The target is a bacterial superoxide dismutase.

Target sequence: MKFKLPDLAYDKKSFNTFISEEGFNYHYGKHHQTYVNNLNSLVTNTKWEVLCLENIIIDSTKEGEVALFNNAAQHYNHSFFWNSITPNQGSQPSEQLLELIGKSYGTLDNFKQQFTQTATKLFGSGWVWLTLNQNNELELMSLKDADTPIVHGHKPLLTLDVWEHAYYIDHRNARPTFIQEFWNFINWEFVNKNLKQ

Starting minibinder: MERTRFTMAELAKKFSPEGKRILEKARRRQARAKARLEREIGGRPSTDEEGFELNERLVEIQLEALKALRALRAAQ

This is the structural model for those sequences.
């Protein structure tokens, strides 16, 4: 098995009302695991088997291998999301990140409003991403289904899964409540590290 | 080079018009599966079950095409 679910850095019970243990058991344990299983089946005994995940995502787009792209990208997106959250609410944006936020959004509060609007307004299933664009400026992307920033030449910094499976067990149709709670659990250490790379 | 190490596109391109037909058939089947699901639910997939059902069907079609392309390679 070339790919596997990443180990979670936290206890599944640590996120209060944001994501329950049941939410993790389905989202991480069933949905993400299924993408990993499909990805392994699609790459086995092919040229893809020796490529890293990011190169599979980029090259499968170019070759029109839709099922491979979908499952590779969803494995990437979900892995990024598990790192994007933490039960440890003490992390803060770095000075470098705050400067970029100020430049693009004026204030941290205005950035939070723009992120929230972007995540709320995304129609259907998808992902909201904070990225660094090709001009090294912050850019919010709302990406449908399995789409992901690296095929668009953007550097991912933070993501939020807004597929219904991400929030429906704990919040039902109240996506805005899920987004509001996310702000208390963002892993700013991870975001700061991504920015420095 | 081992016969099982080619991608679907490489097998289709490298070995014959028949390989291209297999790839094209798989892509048409994937497009039809998407269109069929969208008709049955009255729009594009928007729930977990609908999105997952489509993804599983697309994977199945691609794996069947890979098997057919490998059989074609082995016959050459």
């Amino acid at each position: 098995m070339k790919f596997k679910l990443p180990d979670l850095a936290y206890d599944k019970k640590s996120f209060n009302t944001f994501i329950s243990e049941e939410g993790f058991n389905y989202h991480y344990g069933k949905h993400h695991q299924t993408y990993v299983n499909n990805l392994n089946s699609l790459v086995t005994n092919t040229k893809w088997e020796v490529l890293c995940l990011e190169n599979i995502i980029i090259d499968s787009t170019k070759e029109g291998e839709v099922a491979l792209f979908n499952n590779a990208a969803q494995h990437y997106n979900h892995s990024f999301f598990w790192n994007s959250i933490t039960p440890n609410q003490g992390s803060q944006p770095s000075e470098q990140l705050l400067e970029l936020i100020g430049k693009s959004y004026g204030t941290l509060d205005n950035f939070k409003q723009q992120f929230t609007q972007t995540a709320t307004k995304l129609f259907g299933s998808g992902w909201v991403w904070l990225t660094l664009n090709q001009n090294n400026e912050l850019e919010l992307m709302s990406l449908k289904d399995a789409d992901t920033p690296i095929v668009h030449g953007h550097k991912p910094l933070l993501t939020l899964d807004v597929w219904e499976h991400a929030y429906y067990i704990d919040h039902r149709n109240a996506r805005p409540t899920f987004i509001q709670e996310f702000w208390n659990f963002i892993n700013w250490e991870f975001v700061n590290k991504n920015l420095k790379q | 080079m081992e016969r099982t190490r080619f991608t679907m596109a490489e097998l289709a391109k490298k070995f014959s018009p028949e390989g291209k037909r297999i790839l094209e058939k798989a892509r048409r089947r994937q497009a039809r599966a998407k269109a069929r699901l969208e008709r049955e639910i009255g729009g594009r997939p928007s729930t977990d079950e609908e999105g997952f059902e489509l993804n599983e069907r697309l994977v199945e079609i691609q794996l069947e095409a890979l098997k057919a392309l490998r059989a074609l390679r082995a016959a050459q």

All structures here are computed models of the binder with its target, and all binding outcomes are predictions from those models, not measurements.

## Mutant 1: R5W + N55L

R5W + N55L is predicted to impair binding severely. In the parent (the best design so far), loop residue R5 only brushes target N45, T46 and K47, while N55 on helix 3 hydrogen bonds to target N71. Leucine cannot make that bond, and the mutant has no reliable docked position, but either substitution could be responsible.

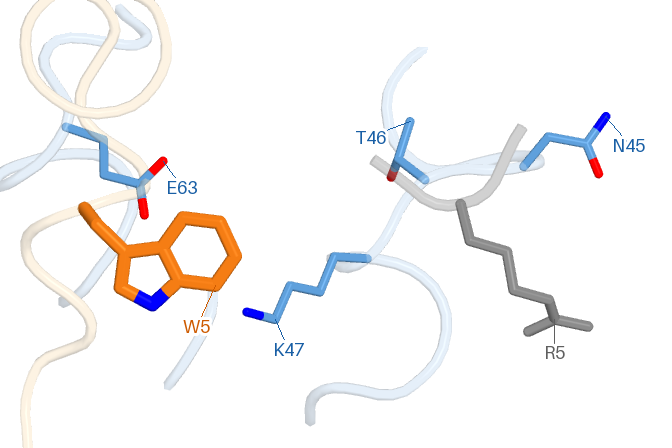
R5W overlaid on the parent's pose near target N45, T46 and K47, with the old side chain gray, the new one orange and target residues blue. Throughout, dashed lines are the polar contacts of just the one model drawn; the text goes by what most predictions agree on, which may be fewer bonds.

## Mutant 2: Q30V

Q30V underperforms the parent in silico. Binder Q30, on helix 2, makes only glancing contact with target A67, yet with valine the binding mode becomes uncertain. So light a contact doesn't explain the result, though valine's weaker preference for helices may contribute.

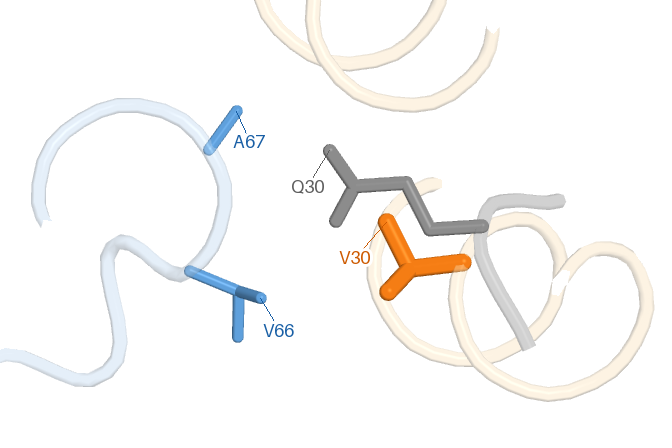
Q30V beside target V66 and A67.

## Mutant 3: D48Q

D48Q leaves predicted binding essentially unchanged. Binder D48, early in helix 3, rests against target E164 and H165 and hydrogen bonds to both the backbone and side chain of H165. Glutamine gives up those bonds and lies against target H31 and H165, which suggests that other contacts can stand in for them. The parent keeps D48.

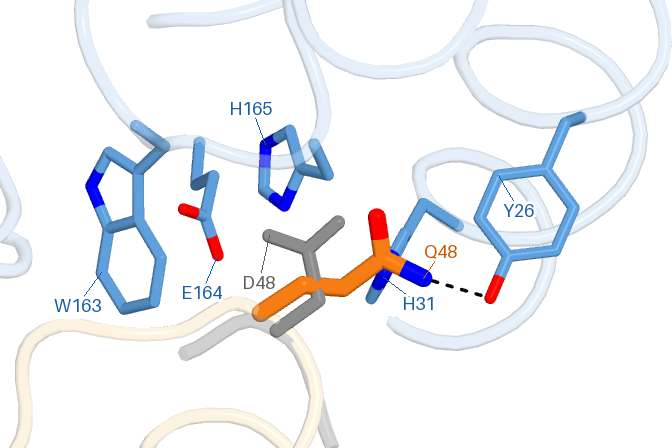
D48Q among target H31, W163, E164 and H165.

## Mutant 4: A9G + D48T

A9G + D48T performs on a par with the parent in silico and is not kept. On helix 1, glycine grazes target E63 and E65 just as alanine does. Threonine, like glutamine before it, trades the hydrogen bonds for packing against target H31 and H165. Elsewhere, binder M8 gains contact with target E65, and the backbone of binder P45 bonds to target S125, with no net benefit.

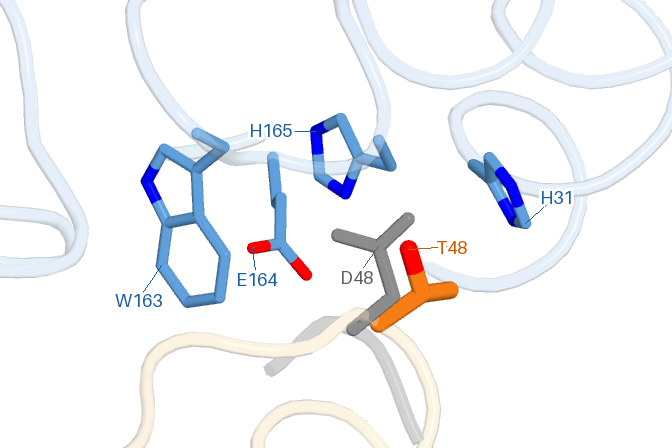
D48T with target H31, W163, E164 and H165.

## Mutant 5: T4I

T4I makes no appreciable difference to predicted binding. This binder loop position skims target N45 as threonine and target W48 as isoleucine. The extra hydrophobic surface probably finds too little to bury itself against, and T4 stays.

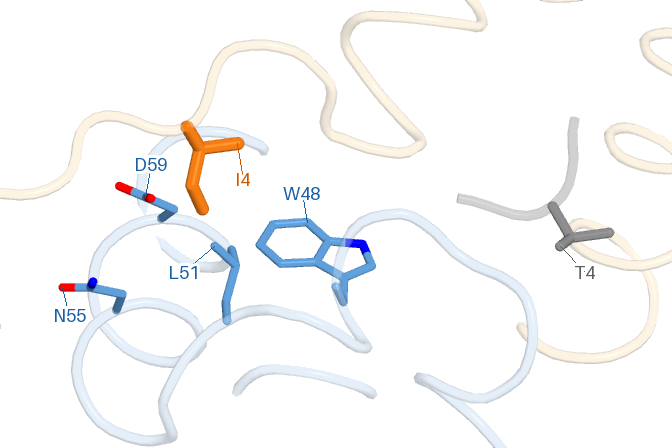
T4I near target W48 and L51, with the parent overlaid on the mutant's pose.

## Mutant 6: R44W

R44W underperforms by a wide margin in silico. Binder R44, in the loop before helix 3, hydrogen bonds to the backbone of target F123, despite lying near the positive charge of target K144. Tryptophan removes that possible repulsion, but the binder can no longer be placed with confidence. A rigid ring may be unable to reproduce a bond made by a long, flexible arginine.

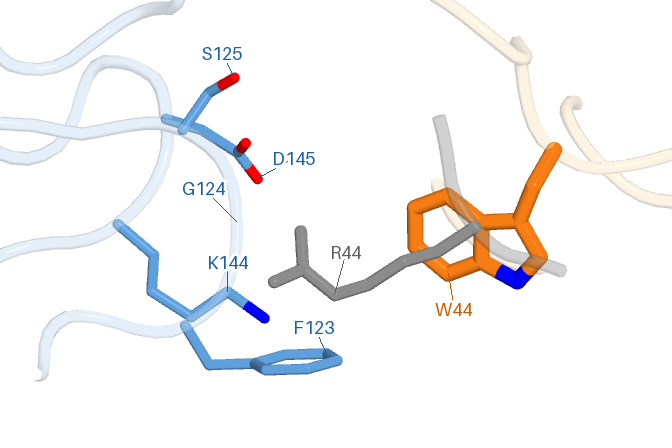
R44W near target F123, G124, S125 and K144.

## Mutant 7: L63F

L63F is predicted to impair binding sharply. In the parent, L63 on helix 3 sits against target S41 and L42, pairing one leucine with another. The mutant yields no dependable complex. A reasonable inference is that an aromatic ring fits this stretch of target helix poorly.

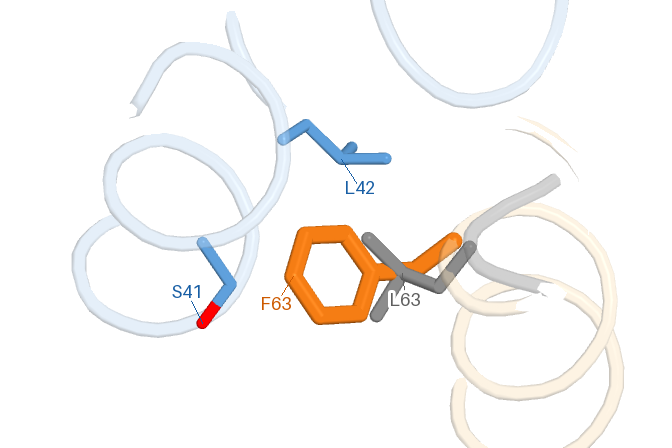
L63F opposite target S41 and L42.

## Mutant 8: A9R

With A9R, predicted binding stays about level. Binder A9 hardly reaches target E63 and E65, whereas arginine extends from helix 1 to lie against E63. No salt bridge appears despite the opposite charges, and binder Q62 loses its bond to the backbone of target A67. Gain and loss may cancel, and the substitution is not carried forward.

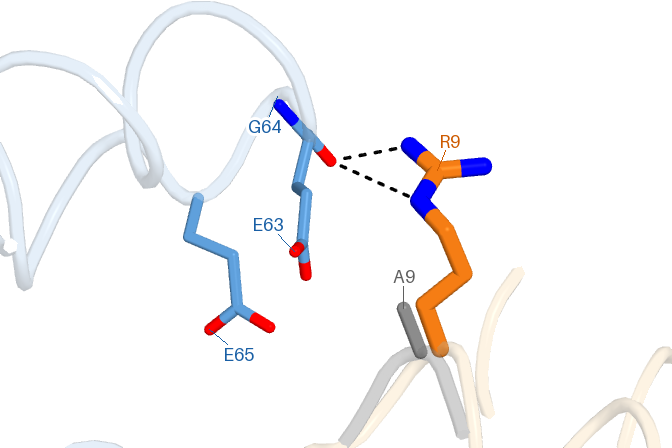
A9R beside target E63, G64 and E65.

## Mutant 9: R44E + F52Y

R44E + F52Y greatly underperforms in silico. Glutamate might seem a good neighbor for target K144, but it cannot donate arginine's hydrogen bond to the backbone of target F123. Tyrosine adds a hydroxyl to a helix 3 ring already lodged against target H31, T34 and Y35. The mutant's placement is too uncertain to show new contacts, and the two effects can't be separated.

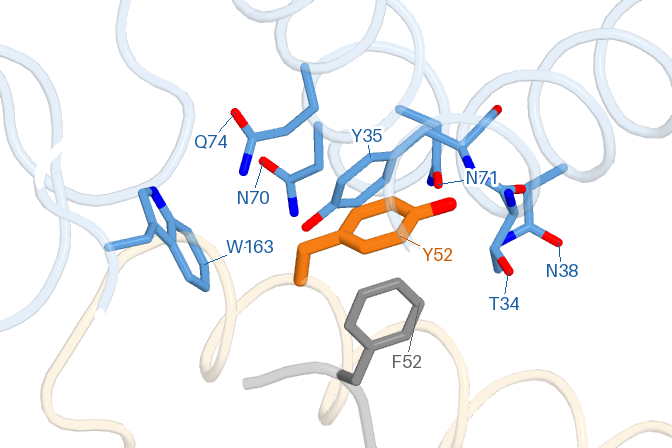
F52Y overlaid on the parent's pose, with target residues including T34, Y35, N71 and W163.

## Mutant 10: V59H + Q62K

V59H + Q62K is predicted to impair binding heavily. Both positions lie midway along helix 3. Binder V59 contacts target N38 and L42, while binder Q62 packs against target L42 and A67 and hydrogen bonds to E65 and the A67 backbone. No convincing arrangement emerges for the mutant. Histidine may be too large and polar for valine's spot, and lysine cannot accept hydrogen bonds as glutamine can, but neither is tested alone.

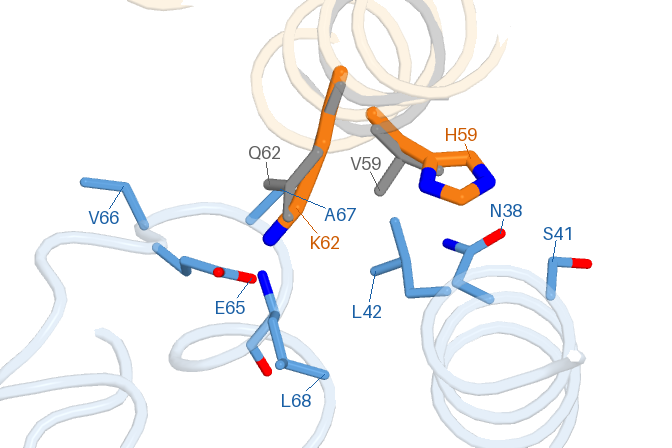
V59H + Q62K overlaid on the parent's pose near target N38, L42, E65 and A67.

## Mutant 11: D48A + N55K

In silico, D48A + N55K underperforms the parent badly. On helix 3, it replaces the side chains that hydrogen bond to target H165 and N71, respectively, and the model cannot settle on a binding mode. Since binder position 48 accepts glutamine and threonine, suspicion leans toward N55K, though alanine may be too small to supply their packing.

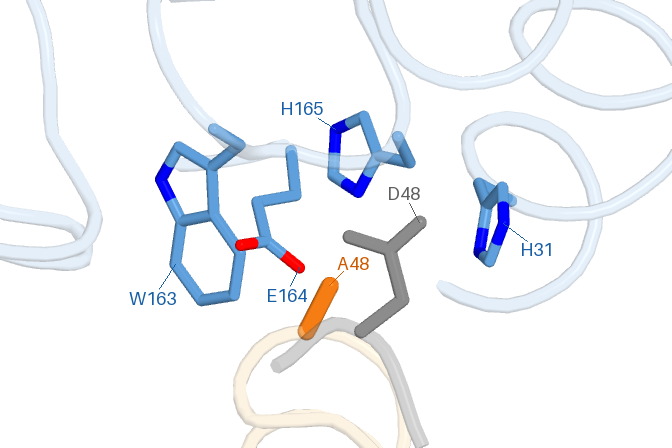
D48A overlaid on the parent's pose beside target H31, W163, E164 and H165.

## Mutant 12: L63M

L63M is predicted to impair binding, though less drastically than L63F. Methionine keeps a hydrophobic side chain where binder L63 meets target S41 and L42, yet its docking is unreliable too. Together, the two mutants suggest that this patch favors leucine's branched shape, and that hydrophobicity alone is not enough.

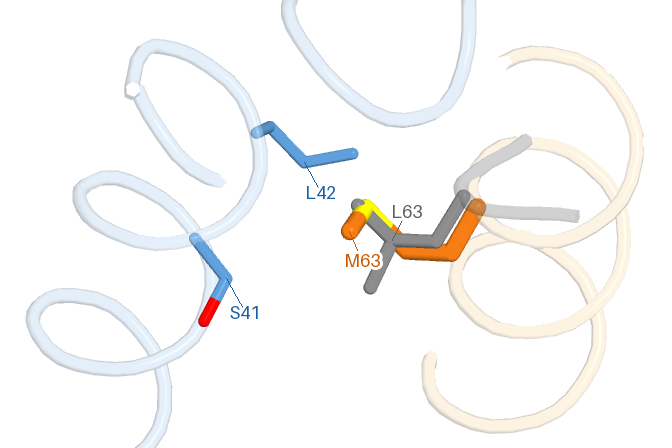
L63M next to target S41 and L42.

## Mutant 13: T7V + N55D

T7V + N55D strongly underperforms in silico. Binder T7 lies in a loop against target K47 and W48, and valine removes its hydroxyl. Aspartate replaces the amide that bonds to target N71 with a charged group that cannot donate a hydrogen bond. Both keep roughly the same shape, yet no trustworthy complex results. All three mutants altering binder N55 fare poorly, which hints that the amide matters, although each carries a second substitution.

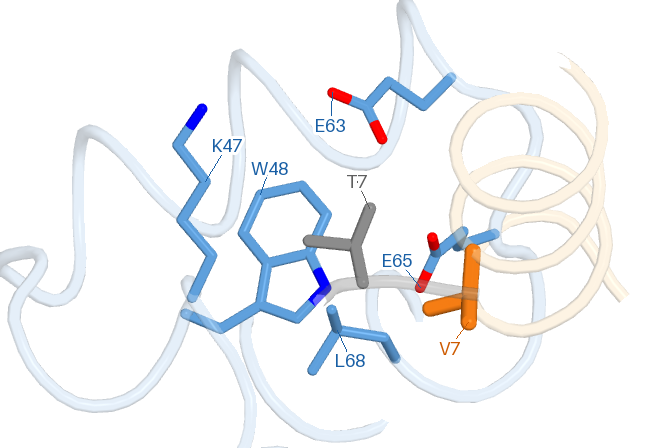
T7V overlaid on the parent's pose near target K47, W48 and E65.

## Mutant 14: F52L

F52L is predicted to improve binding substantially and becomes the new parent. On helix 3, phenylalanine presses against target H31, T34 and Y35, whereas leucine only grazes target H31, Y35 and W163.

The gains appear elsewhere. Binder F6 forms a backbone-to-backbone hydrogen bond with target K47, and binder P45 settles against target F123 and G124, although binder Q62 loses its bond to the target A67 backbone. Perhaps the ring props the binder slightly out of position, and a smaller side chain lets both loops seat better. A residue with extensive contacts is not necessarily the best fit for its site.

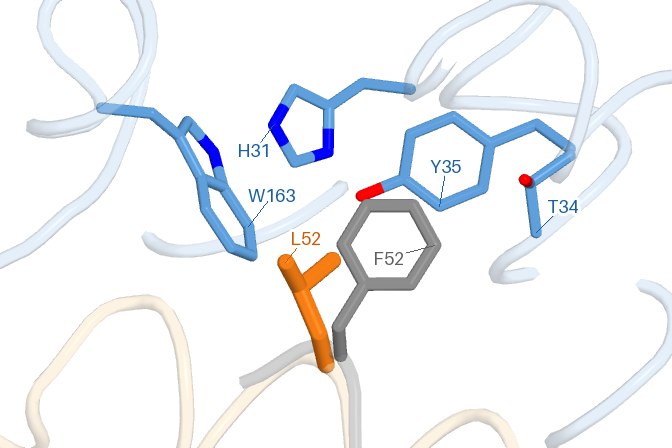
F52L among target H31, T34, Y35 and W163.

## Mutant 15: F6W

Added to the F52L parent, F6W is predicted to impair binding greatly. The backbone hydrogen bond from binder position 6 to target K47 disappears, leaving tryptophan in faint contact with target N45 and T46. Even a backbone contact can depend on the side chain, here perhaps because the larger ring changes how the loop sits.

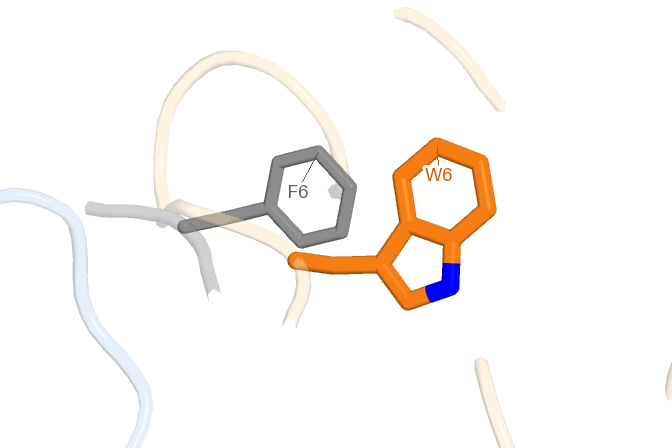
F6W with the parent overlaid on the mutant's pose and no target residue near enough to draw.

## Mutant 16: Q62E + R70Q

Q62E + R70Q outperforms the parent in silico, and both helix 3 substitutions are carried forward. Binder E62 keeps glutamine's packing against target L42 and A67. It loses the hydrogen bond to target E65, packing against that residue instead, and bonds to the backbone of target A67 and L68. A carboxylate is a good acceptor for backbone NH groups, which may outweigh the nearby negative charge of E65.

Binder Q70 retains arginine's bond to the backbone of target N45 but not the one to T44. Binder M8 and L66 gain contact with target E65 and T46, respectively, while binder V59 loses touch with target L42. The new backbone bonds are an appealing explanation, but neither substitution is tested separately.

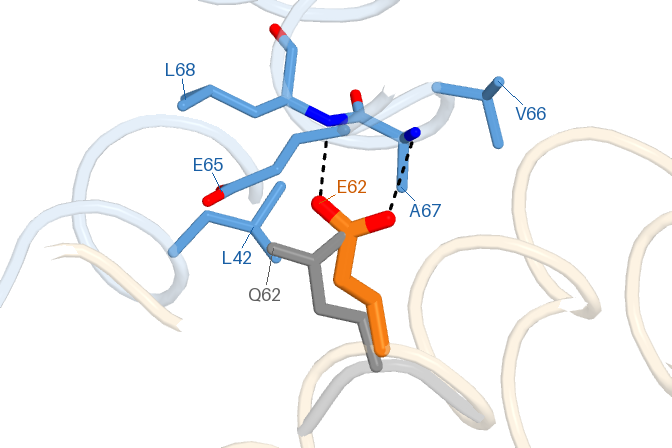
Q62E with target L42, E65, V66, A67 and L68.

## Mutant 17: E10Q + Q30L

E10Q + Q30L underperforms the updated parent by a large margin in silico. In that parent, E10 on helix 1 forms a salt bridge with target K47, and Q30 on helix 2 rests against target V66. Neither replacement holds a stable contact. The binder also loses the backbone bonds from F6 to target K47 and from M8 to target E65, along with T7's packing against target W48. Removing the salt bridge may loosen this whole segment, but Q30L could contribute too, given that Q30V does harm by itself.

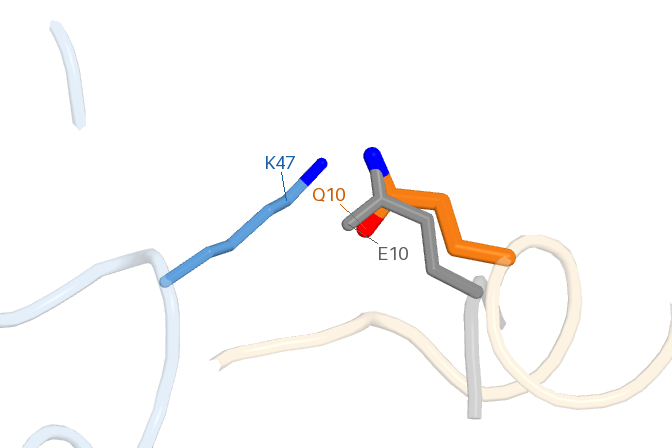
E10Q beside target K47.

## The resulting design and what the target favors

The best design overall is F52L + Q62E + R70Q, which far outperforms the starting binder in silico and has a confidently modeled interface.

Final sequence: MERTRFTMAELAKKFSPEGKRILEKARRRQARAKARLEREIGGRPSTDEEGLELNERLVEIELEALKALQALRAAQ

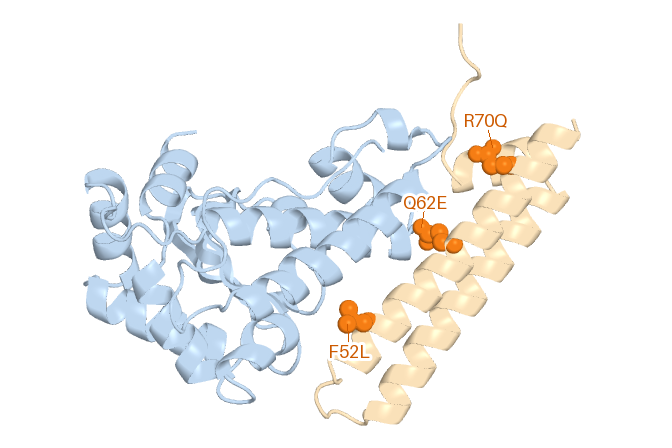
The whole final complex, with the target pale blue, the binder pale orange and the side chains of F52L + Q62E + R70Q as orange spheres.

The predictions favor an interface carried mainly by binder helix 3. The clearest preferences are for leucine over phenylalanine at 52, near target H31 and Y35, and for leucine at 63, against target S41 and L42. Binder E62 and Q70 are favored as a pair, both hydrogen bonding to the target backbone. Binder N55 and V59 look worth keeping for their amide and compact hydrophobic side chains, on the evidence of double mutants only, while binder E56 bonds to target N38 but is untested.

Outside that helix, the models favor the binder's R44 for reaching the target F123 backbone, F6 for its loop's fit against target K47, an acidic E10 facing that same lysine, and glutamine at 30. Binder positions 4, 9 and 48 tolerate some variation without gain. The predictions argue against tryptophan at 6 or 44, valine at 30, and phenylalanine or methionine at 63, and less certainly against replacing N55 or neutralizing E10.